Engineer: Which surface of the target does the binder cover? The target is a putative 6-phosphogluconolactonase domain protein from Oxalobacteraceae, and the design is a 63-residue minibinder.

Target sequence: MKSLYLRPIVAAACALSLAACGGGSGNLYLGGAITGLAKTGLILSNGASTVTVSSGATTFVFNDLIGSDATYNVQVQQQPTGAKCTVTNGQGKANNFNVNTVIVSCLTDQYTLGGTITGLTTNGLILVNGADATSPPANATNFTFGGTVGDGSAYTVTVLHQPDGQTCSIANGVGRLGSANVNNLQVSCTTP

Starting binder: SDKEKLKKKIIMMMMALILMMQALIKLMKSDDGNEEKKEVIMEQMIELAKKIMKAMRKLMKSQ

Modelled complex:
């Protein structure tokens, strides 16, 4: 009796396992572009296949190839910490071509930056944080920058322009934003 | 115009960069070991400098 159960089954199992590990009929790359990924922990999936995407990557490619007529459905399996990614053009069919049309768009979680103002009685105060500026009017008691600040981002708030006849200073103006709005900046204005 | 708004934005960013430099120098002179604040300011200065260069390249292309 020439049974395939002992030796040729092991050889056939290895051959079948190699074919399954190699994706069987797969010969096409599946990937695309990434925008805005500044955080770690992004994992994309296509069925059972996954790829971990490094912070700062602008492209991705799955290690597993797909078949020439394969249906694909690229999804976010795990969001990065402190950001959110979405997939555009993630679902489709290869149609005998490598797929590079998937778009992953990421946005770092955004929070507000602001605080309190004491003693401001005149106009002309301009506060800046990098490229963001705000000009609280006379008698304002609080301020919030019109722009937002990303999770984990540094901020340095300075007085670009003093209000008329007054001098303002800032406490808590230097720091790093956590996972929450910042409202503890303190602007104090005096008349010399 | 959009070109004049971009020029004003670049000037504001350059002035903000100078103010951050002054704050950093003040911390360095104080010898208080405030390394976290120094690192924060330096990081933001680098990011602002990148934004300034990008905006200047955009301005040059629009001329």
């Amino acid at each position: 009796m020439k049974s395939l159960y002992l030796r040729p089954i092991v050889a056939a199992a290895c051959a079948l396992s190699l074919a399954a590990c190699g994706g069987g009929s797969g010969n096409l790359y599946l990937g695309g572009a990434i925008t805005g990924l500044a955080k770690t922990g992004l994992i994309l999936s296509n069925g059972a296949s996954t790829v971990t995407v490094s912070s700062g990557a602008t492209t991705f490619v799955f290690n597993d190839l797909i078949g020439s007529d394969a249906t694909y459905n690229v999804q976010v399996q795990q969001q990065p910490t402190g950001a959110k990614c979405t997939v555009t053009n993630g679902q489709g069919k290869a149609n005998n071509f490598n797929v590079n049309t998937v778009i992953v768009s990421c946005l770092t979680d955004q929070y507000t930056l602001g605080g309190t103002i004491t003693g401001l009685t005149t106009n002309g105060l301009i506060l800046v944080n990098g490229a963001d500026a705000t000009s609280p009017p006379a008698n304002a008691t609080n301020f919030t920058f019109g722009g937002t600040v990303g999770d984990g981002s540094a901020y340095t708030v300075t007085v670009l322009h003093q209000p008329d006849g007054q001098t303002c200073s800032i406490a808590n103006g230097v720091g790093r934003l956590g996972s929450a709005n910042v409202n503890n900046l303190q602007v104090s204005c005096t008349t010399p | 115009s959009d070109k004049e708004k971009l020029k004003k934005k670049i000037i504001m960013m350059m002035m903000a960069l100078i103010l951050m430099m002054q704050a950093l120098i003040k911390l360095m002179k104080s010898d208080d070991g405030n390394e976290e604040k120094k690192e924060v300011i330096m990081e933001q200065m680098i990011e602002l400098a990148k934004k300034i260069m990008k905006a200047m390249r955009k301005l040059m292309k629009s001329q």

Analyst: Two binder helices cover a patch of strands bearing Val128, Ala154, Thr156, Thr158, Leu160 and Val174 through Arg176, plus a loop at Gly130 and Ala131. Residues numbered above 100 are the target's, and the rest are the binder's. Every structure and binding effect here is inferred by computation, not observed.

Engineer: What comes of A16S in the first helix and I41V in the second?

Analyst: Predicted affinity increases greatly, and this mutant becomes the incumbent, the design that further substitutions build on. Ala16 only grazes the target, whereas Ser16 hydrogen-bonds to the Gly130 backbone. Val41 meets Val174 as isoleucine does. The new bond is a plausible cause, though neither substitution is isolated.

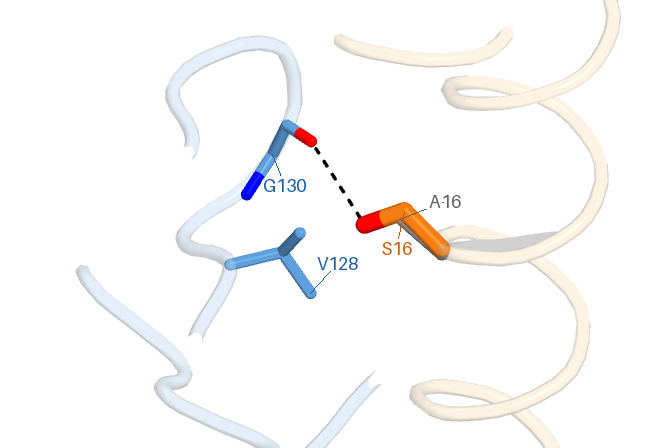
A16S is shown near target Val128 and Gly130, with the old side chain gray, the new one orange and target residues blue. Each close-up shows one of several predicted models, with close polar atoms joined by dashes; the text follows the consensus of the predictions, so the two can differ.

Engineer: How about L19Q, M20L and Q44E?

Analyst: They are predicted to destabilize the complex severely, with no reliable placement of the binder. In the incumbent, Leu19 rests on Thr158 and Leu160, Met20 meets Thr156, and Gln44 hydrogen-bonds to Asn129 and Thr156. Glutamate would trade a hydrogen-bond donor for a charge, which may be costly, but any of the three could contribute.

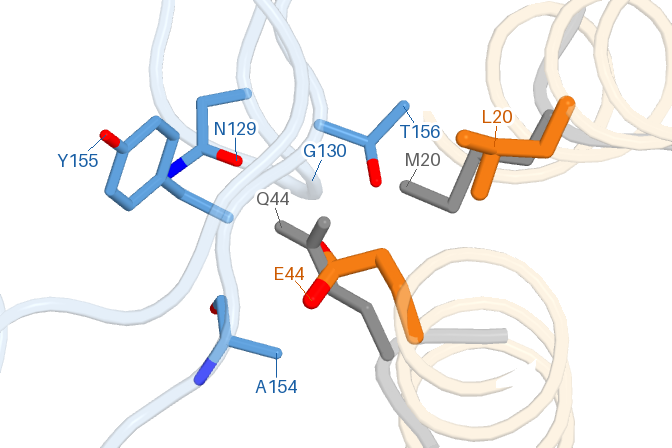
Q44E and M20L appear with target Asn129, Gly130 and Ala154 through Thr156.

Engineer: And A23V, K37E and V40I?

Analyst: Predicted affinity increases, and all three carry forward. Val23 brushes Thr158 and Val174, where alanine has no lasting contact. Glu37 touches Val174 as lysine does, and Ile40 keeps valine's partners, Ala154 and Val174 through Arg176. Extra nonpolar bulk may improve the fit, but the credit cannot be divided.

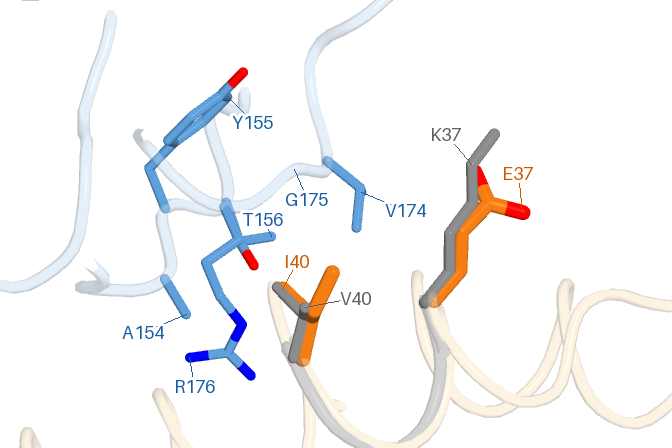
V40I and K37E are shown with target Ala154 through Thr156 and Val174 through Arg176.

Engineer: What does Q44V do alone?

Analyst: Predicted affinity is essentially unchanged, so the incumbent stays. Val44 loses glutamine's hydrogen bonds but still lies against Ala154, Tyr155 and Thr156. Nearby, Glu43 gains contact with Ala154 and Ile40 loses Arg176. Those hydrogen bonds may only just repay the cost of taking an amide out of water.

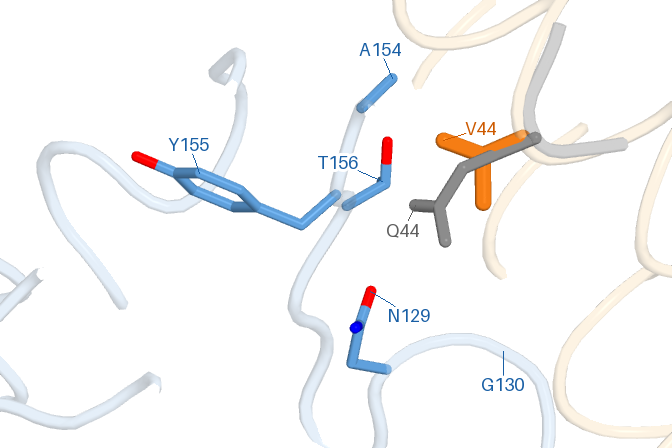
Q44V is drawn beside target Asn129, Gly130 and Ala154 through Thr156.

Engineer: What about S16M, Q44M and L48Q?

Analyst: Predicted affinity decreases sharply, and no dependable bound arrangement emerges. The methionines cannot reproduce the hydrogen bonding of Ser16 and Gln44, while Gln48 puts a polar group where leucine covers Gly130 and Ala131. Methionine at 16 might also crowd that loop.

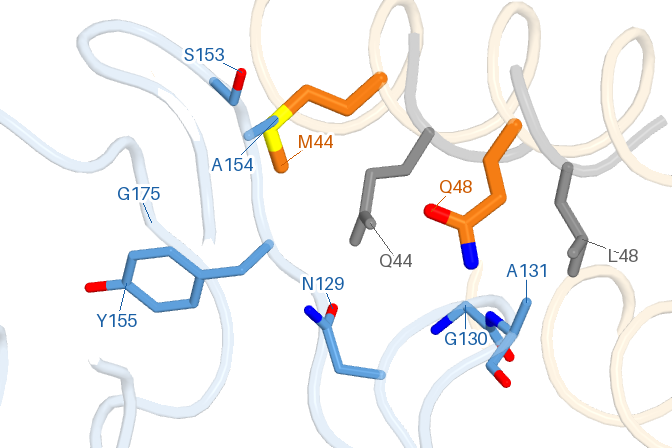
Q44M and L48Q are overlaid on the incumbent's bound position, near target Asn129 through Ala131, Ala154 and Tyr155.

Engineer: How do L19K and M20Q fare?

Analyst: The pair is predicted to destabilize the complex greatly, leaving the binder's position uncertain. Leu19 and Met20 supply a nonpolar surface over Thr156, Thr158 and Leu160, and making both more polar probably erodes it.

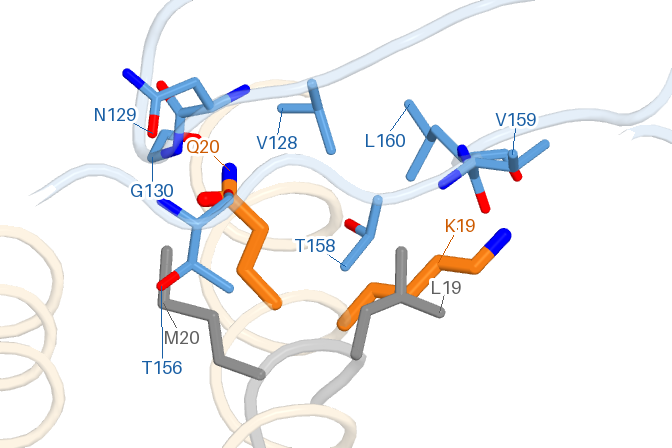
M20Q and L19K are superimposed on the incumbent's placement by target Thr156, Thr158 and Leu160.

Engineer: And Q44W?

Analyst: A large decrease in predicted affinity follows, without a trustworthy model of the complex. Glutamine fits against Ala154, Tyr155 and Thr156. Since valine gives up the same hydrogen bonds harmlessly, the bulk of tryptophan's ring is the likelier problem.

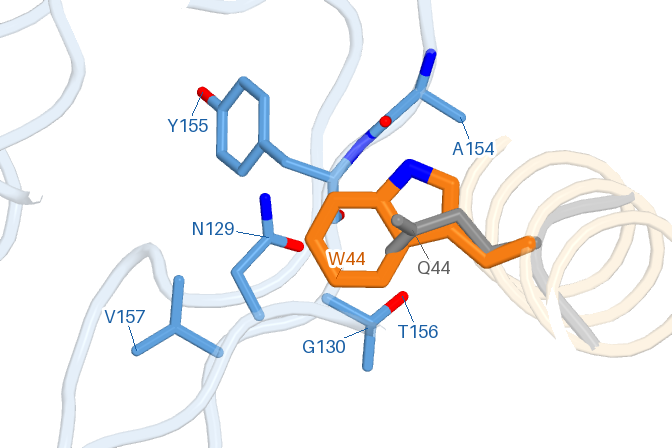
Q44W is overlaid on the incumbent's bound position beside target Asn129, Gly130 and Ala154 through Val157.

Engineer: What happens with S16I, E37L and Q44V?

Analyst: Predicted affinity decreases steeply, and the binder cannot be placed with confidence. Q44V is neutral alone, so suspicion falls on the others or the combination. Isoleucine removes the hydroxyl that bonds to Gly130 and adds branched bulk, though replacing Glu37 beside Val174 could also matter.

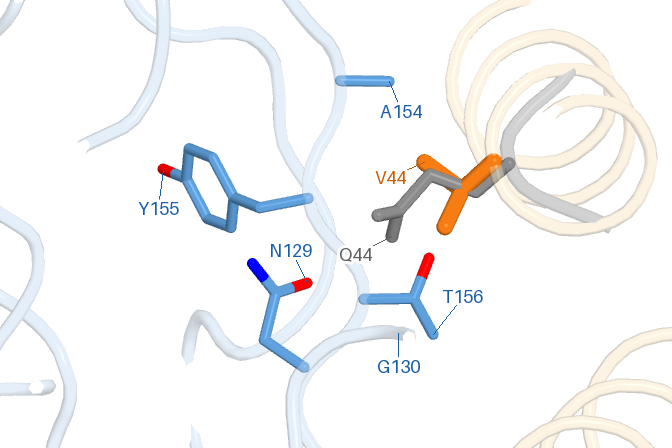
Q44V is superimposed on the incumbent's placement near target Asn129, Gly130 and Ala154 through Thr156.

Engineer: And Q44S?

Analyst: It is predicted to stabilize the complex, giving a new incumbent. Ser44 keeps a hydrogen bond to Thr156 while shedding glutamine's other contacts, and Val41 now reaches Thr156 too. A short polar side chain may let the helix settle better, consistent with valine being neutral and tryptophan harmful.

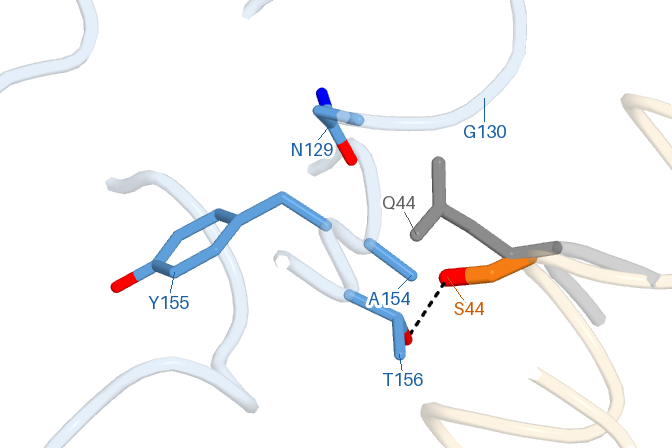
Q44S appears with target Asn129, Gly130 and Ala154 through Thr156.

Engineer: What do M15R, V23L and I40V give?

Analyst: Predicted affinity holds about level, and they are not kept. Arg15 retains methionine's contact with Leu160 and adds a hydrogen bond to its backbone. Leu23 remains peripheral, and Val40 has the same partners as Ile40. The added bond brings no net benefit in this combination.

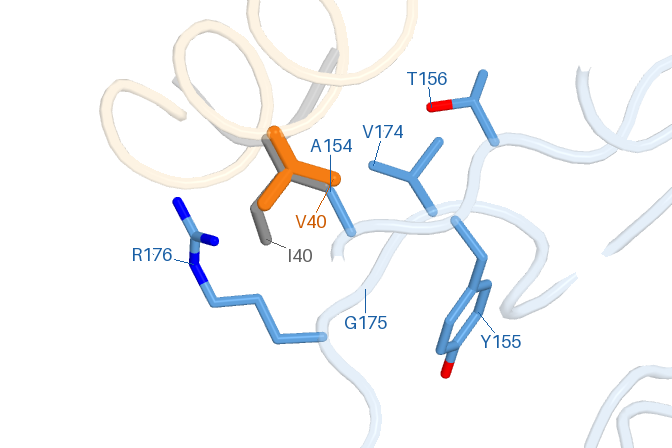
I40V is drawn with target Ala154 through Thr156 and Val174 through Arg176.

Engineer: How about K9H with L19K?

Analyst: There is little change in predicted affinity, so the incumbent stands. His9 loses lysine's hydrogen bond to the Ala131 backbone and only skims that residue. Lys19 lies across Thr158 and Leu160, presumably using its hydrocarbon stem in place of leucine. That points toward M20Q in the earlier L19K pairing, although position 44 has since changed.

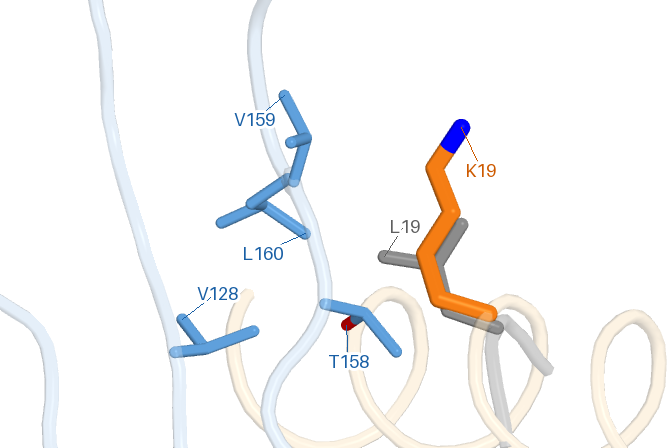
L19K is shown beside target Val128 and Thr158 through Leu160.

Engineer: What does M20I do?

Analyst: It is predicted to be roughly neutral, and Met20 stays. Isoleucine preserves the contact with Thr156, although Val41 loses its own. Another aliphatic side chain of similar size apparently serves here.

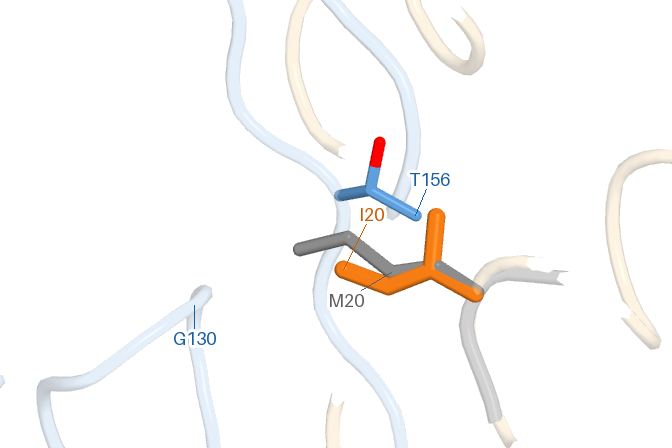
M20I appears near target Gly130 and Thr156.

Engineer: And L19K with V23K?

Analyst: Predicted affinity hardly moves, and neither is adopted. Lys19 again keeps leucine's partners, Lys23 retains only a faint contact with Val174, and Met12 picks up Ala133. Both positions seem to accept a charge, perhaps because the lysine tips can reach water.

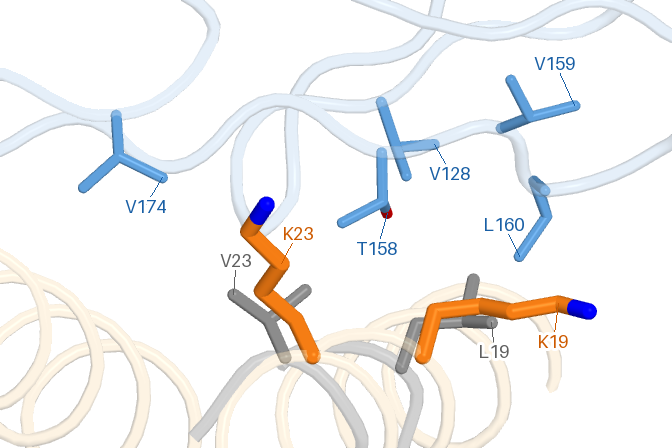
L19K and V23K are drawn with target Val128, Thr158 through Leu160 and Val174.

Engineer: What comes of L19Y, M20F and E43K?

Analyst: This mutant is predicted to destabilize the complex badly, with no convincing bound structure. Aromatic rings may crowd the strand that Leu19 and Met20 cover. Lys43 also replaces glutamate's salt bridge to Arg176 with a potentially repulsive charge. These effects cannot be separated.

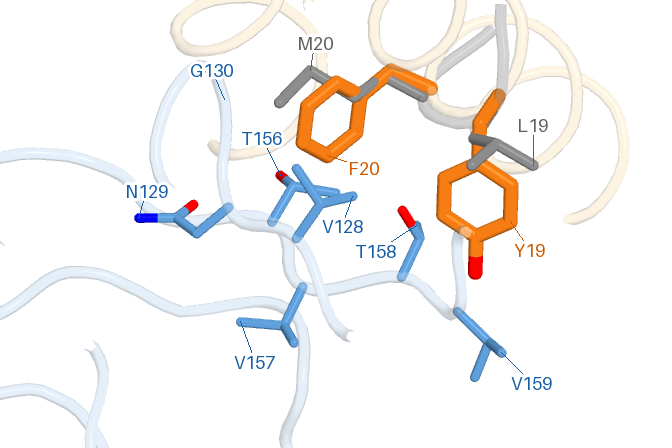
L19Y and M20F are overlaid on the incumbent's bound position near target Val128 through Gly130 and Thr156 through Val159.

Engineer: How do K9V, M13L and E43D fare?

Analyst: They leave predicted affinity about the same, and the incumbent remains. Val9 loses lysine's hold on Ala131, and Leu48 also parts from it, but Leu13 touches it as methionine does. Asp43 loses contact with Ala154 yet keeps the Arg176 salt bridge, suggesting that either acid serves.

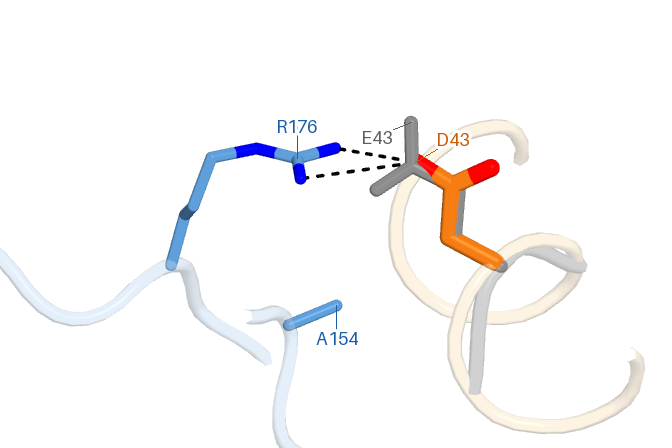
E43D is shown with target Ala154 and Arg176.

Engineer: And K9M, M12L and I40H?

Analyst: No appreciable change in affinity is predicted, so they are set aside. Met9 and Leu48 lose Ala131, and Leu12 only grazes the surface where methionine contacts Ala131 and Leu160. His40 keeps Gly175 and Arg176 but gives up Ala154 and Val174. The contacts do not explain why these losses cost so little.

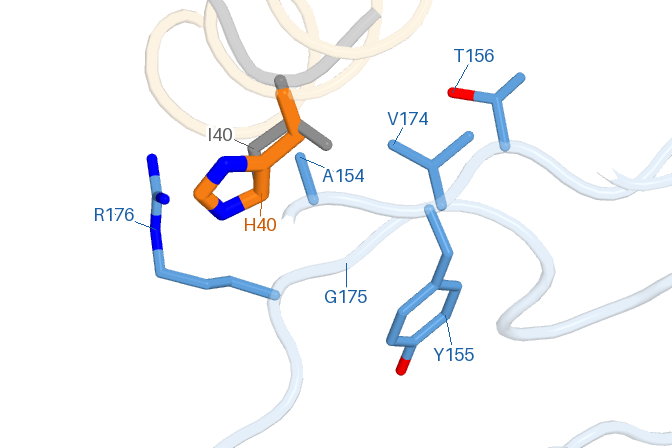
I40H appears with target Ala154 through Thr156 and Val174 through Arg176.

Engineer: Which design is best overall?

Analyst: The one carrying A16S, A23V, K37E, V40I, I41V and Q44S, whose predicted affinity is far above the start's and whose interface is modelled with confidence.

Final binder: SDKEKLKKKIIMMMMSLILMMQVLIKLMKSDDGNEEEKEIVMESMIELAKKIMKAMRKLMKSQ

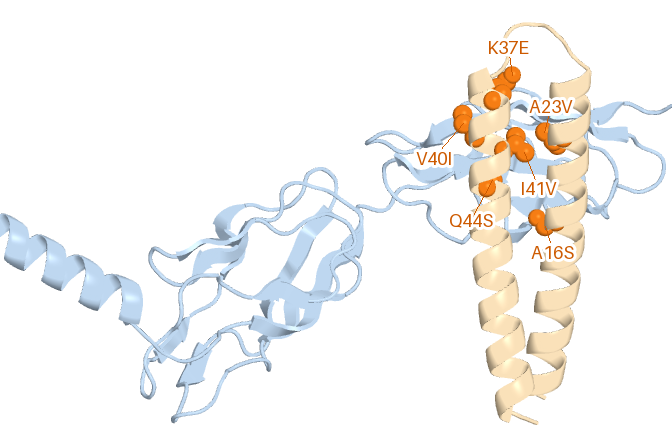
The whole final complex shows the target in pale blue and the binder in pale orange, with side chains that differ from the start as orange spheres.

Engineer: So what does this target want from a binder?

Analyst: The predictions favor small hydrogen-bonding side chains at binder positions 16 and 44, facing the Gly130 backbone and Thr156, though only Ser44's benefit is isolated. Around them, they favor methionine or isoleucine at 20, a leucine or lysine chain at 19 across Thr158 and Leu160, and aliphatic residues at 40 and 41 near Val174. The best design also keeps Leu48 over the loop and an acid at 43 opposite Arg176. Positions 9 and 23 appear permissive, and 40 has some latitude.

The predictions argue most directly against tryptophan at 44. On evidence from combined substitutions only, they also disfavor bulk at 16, glutamine at 20, aromatics at 19 and 20, lysine at 43, glutamate at 44 and glutamine at 48.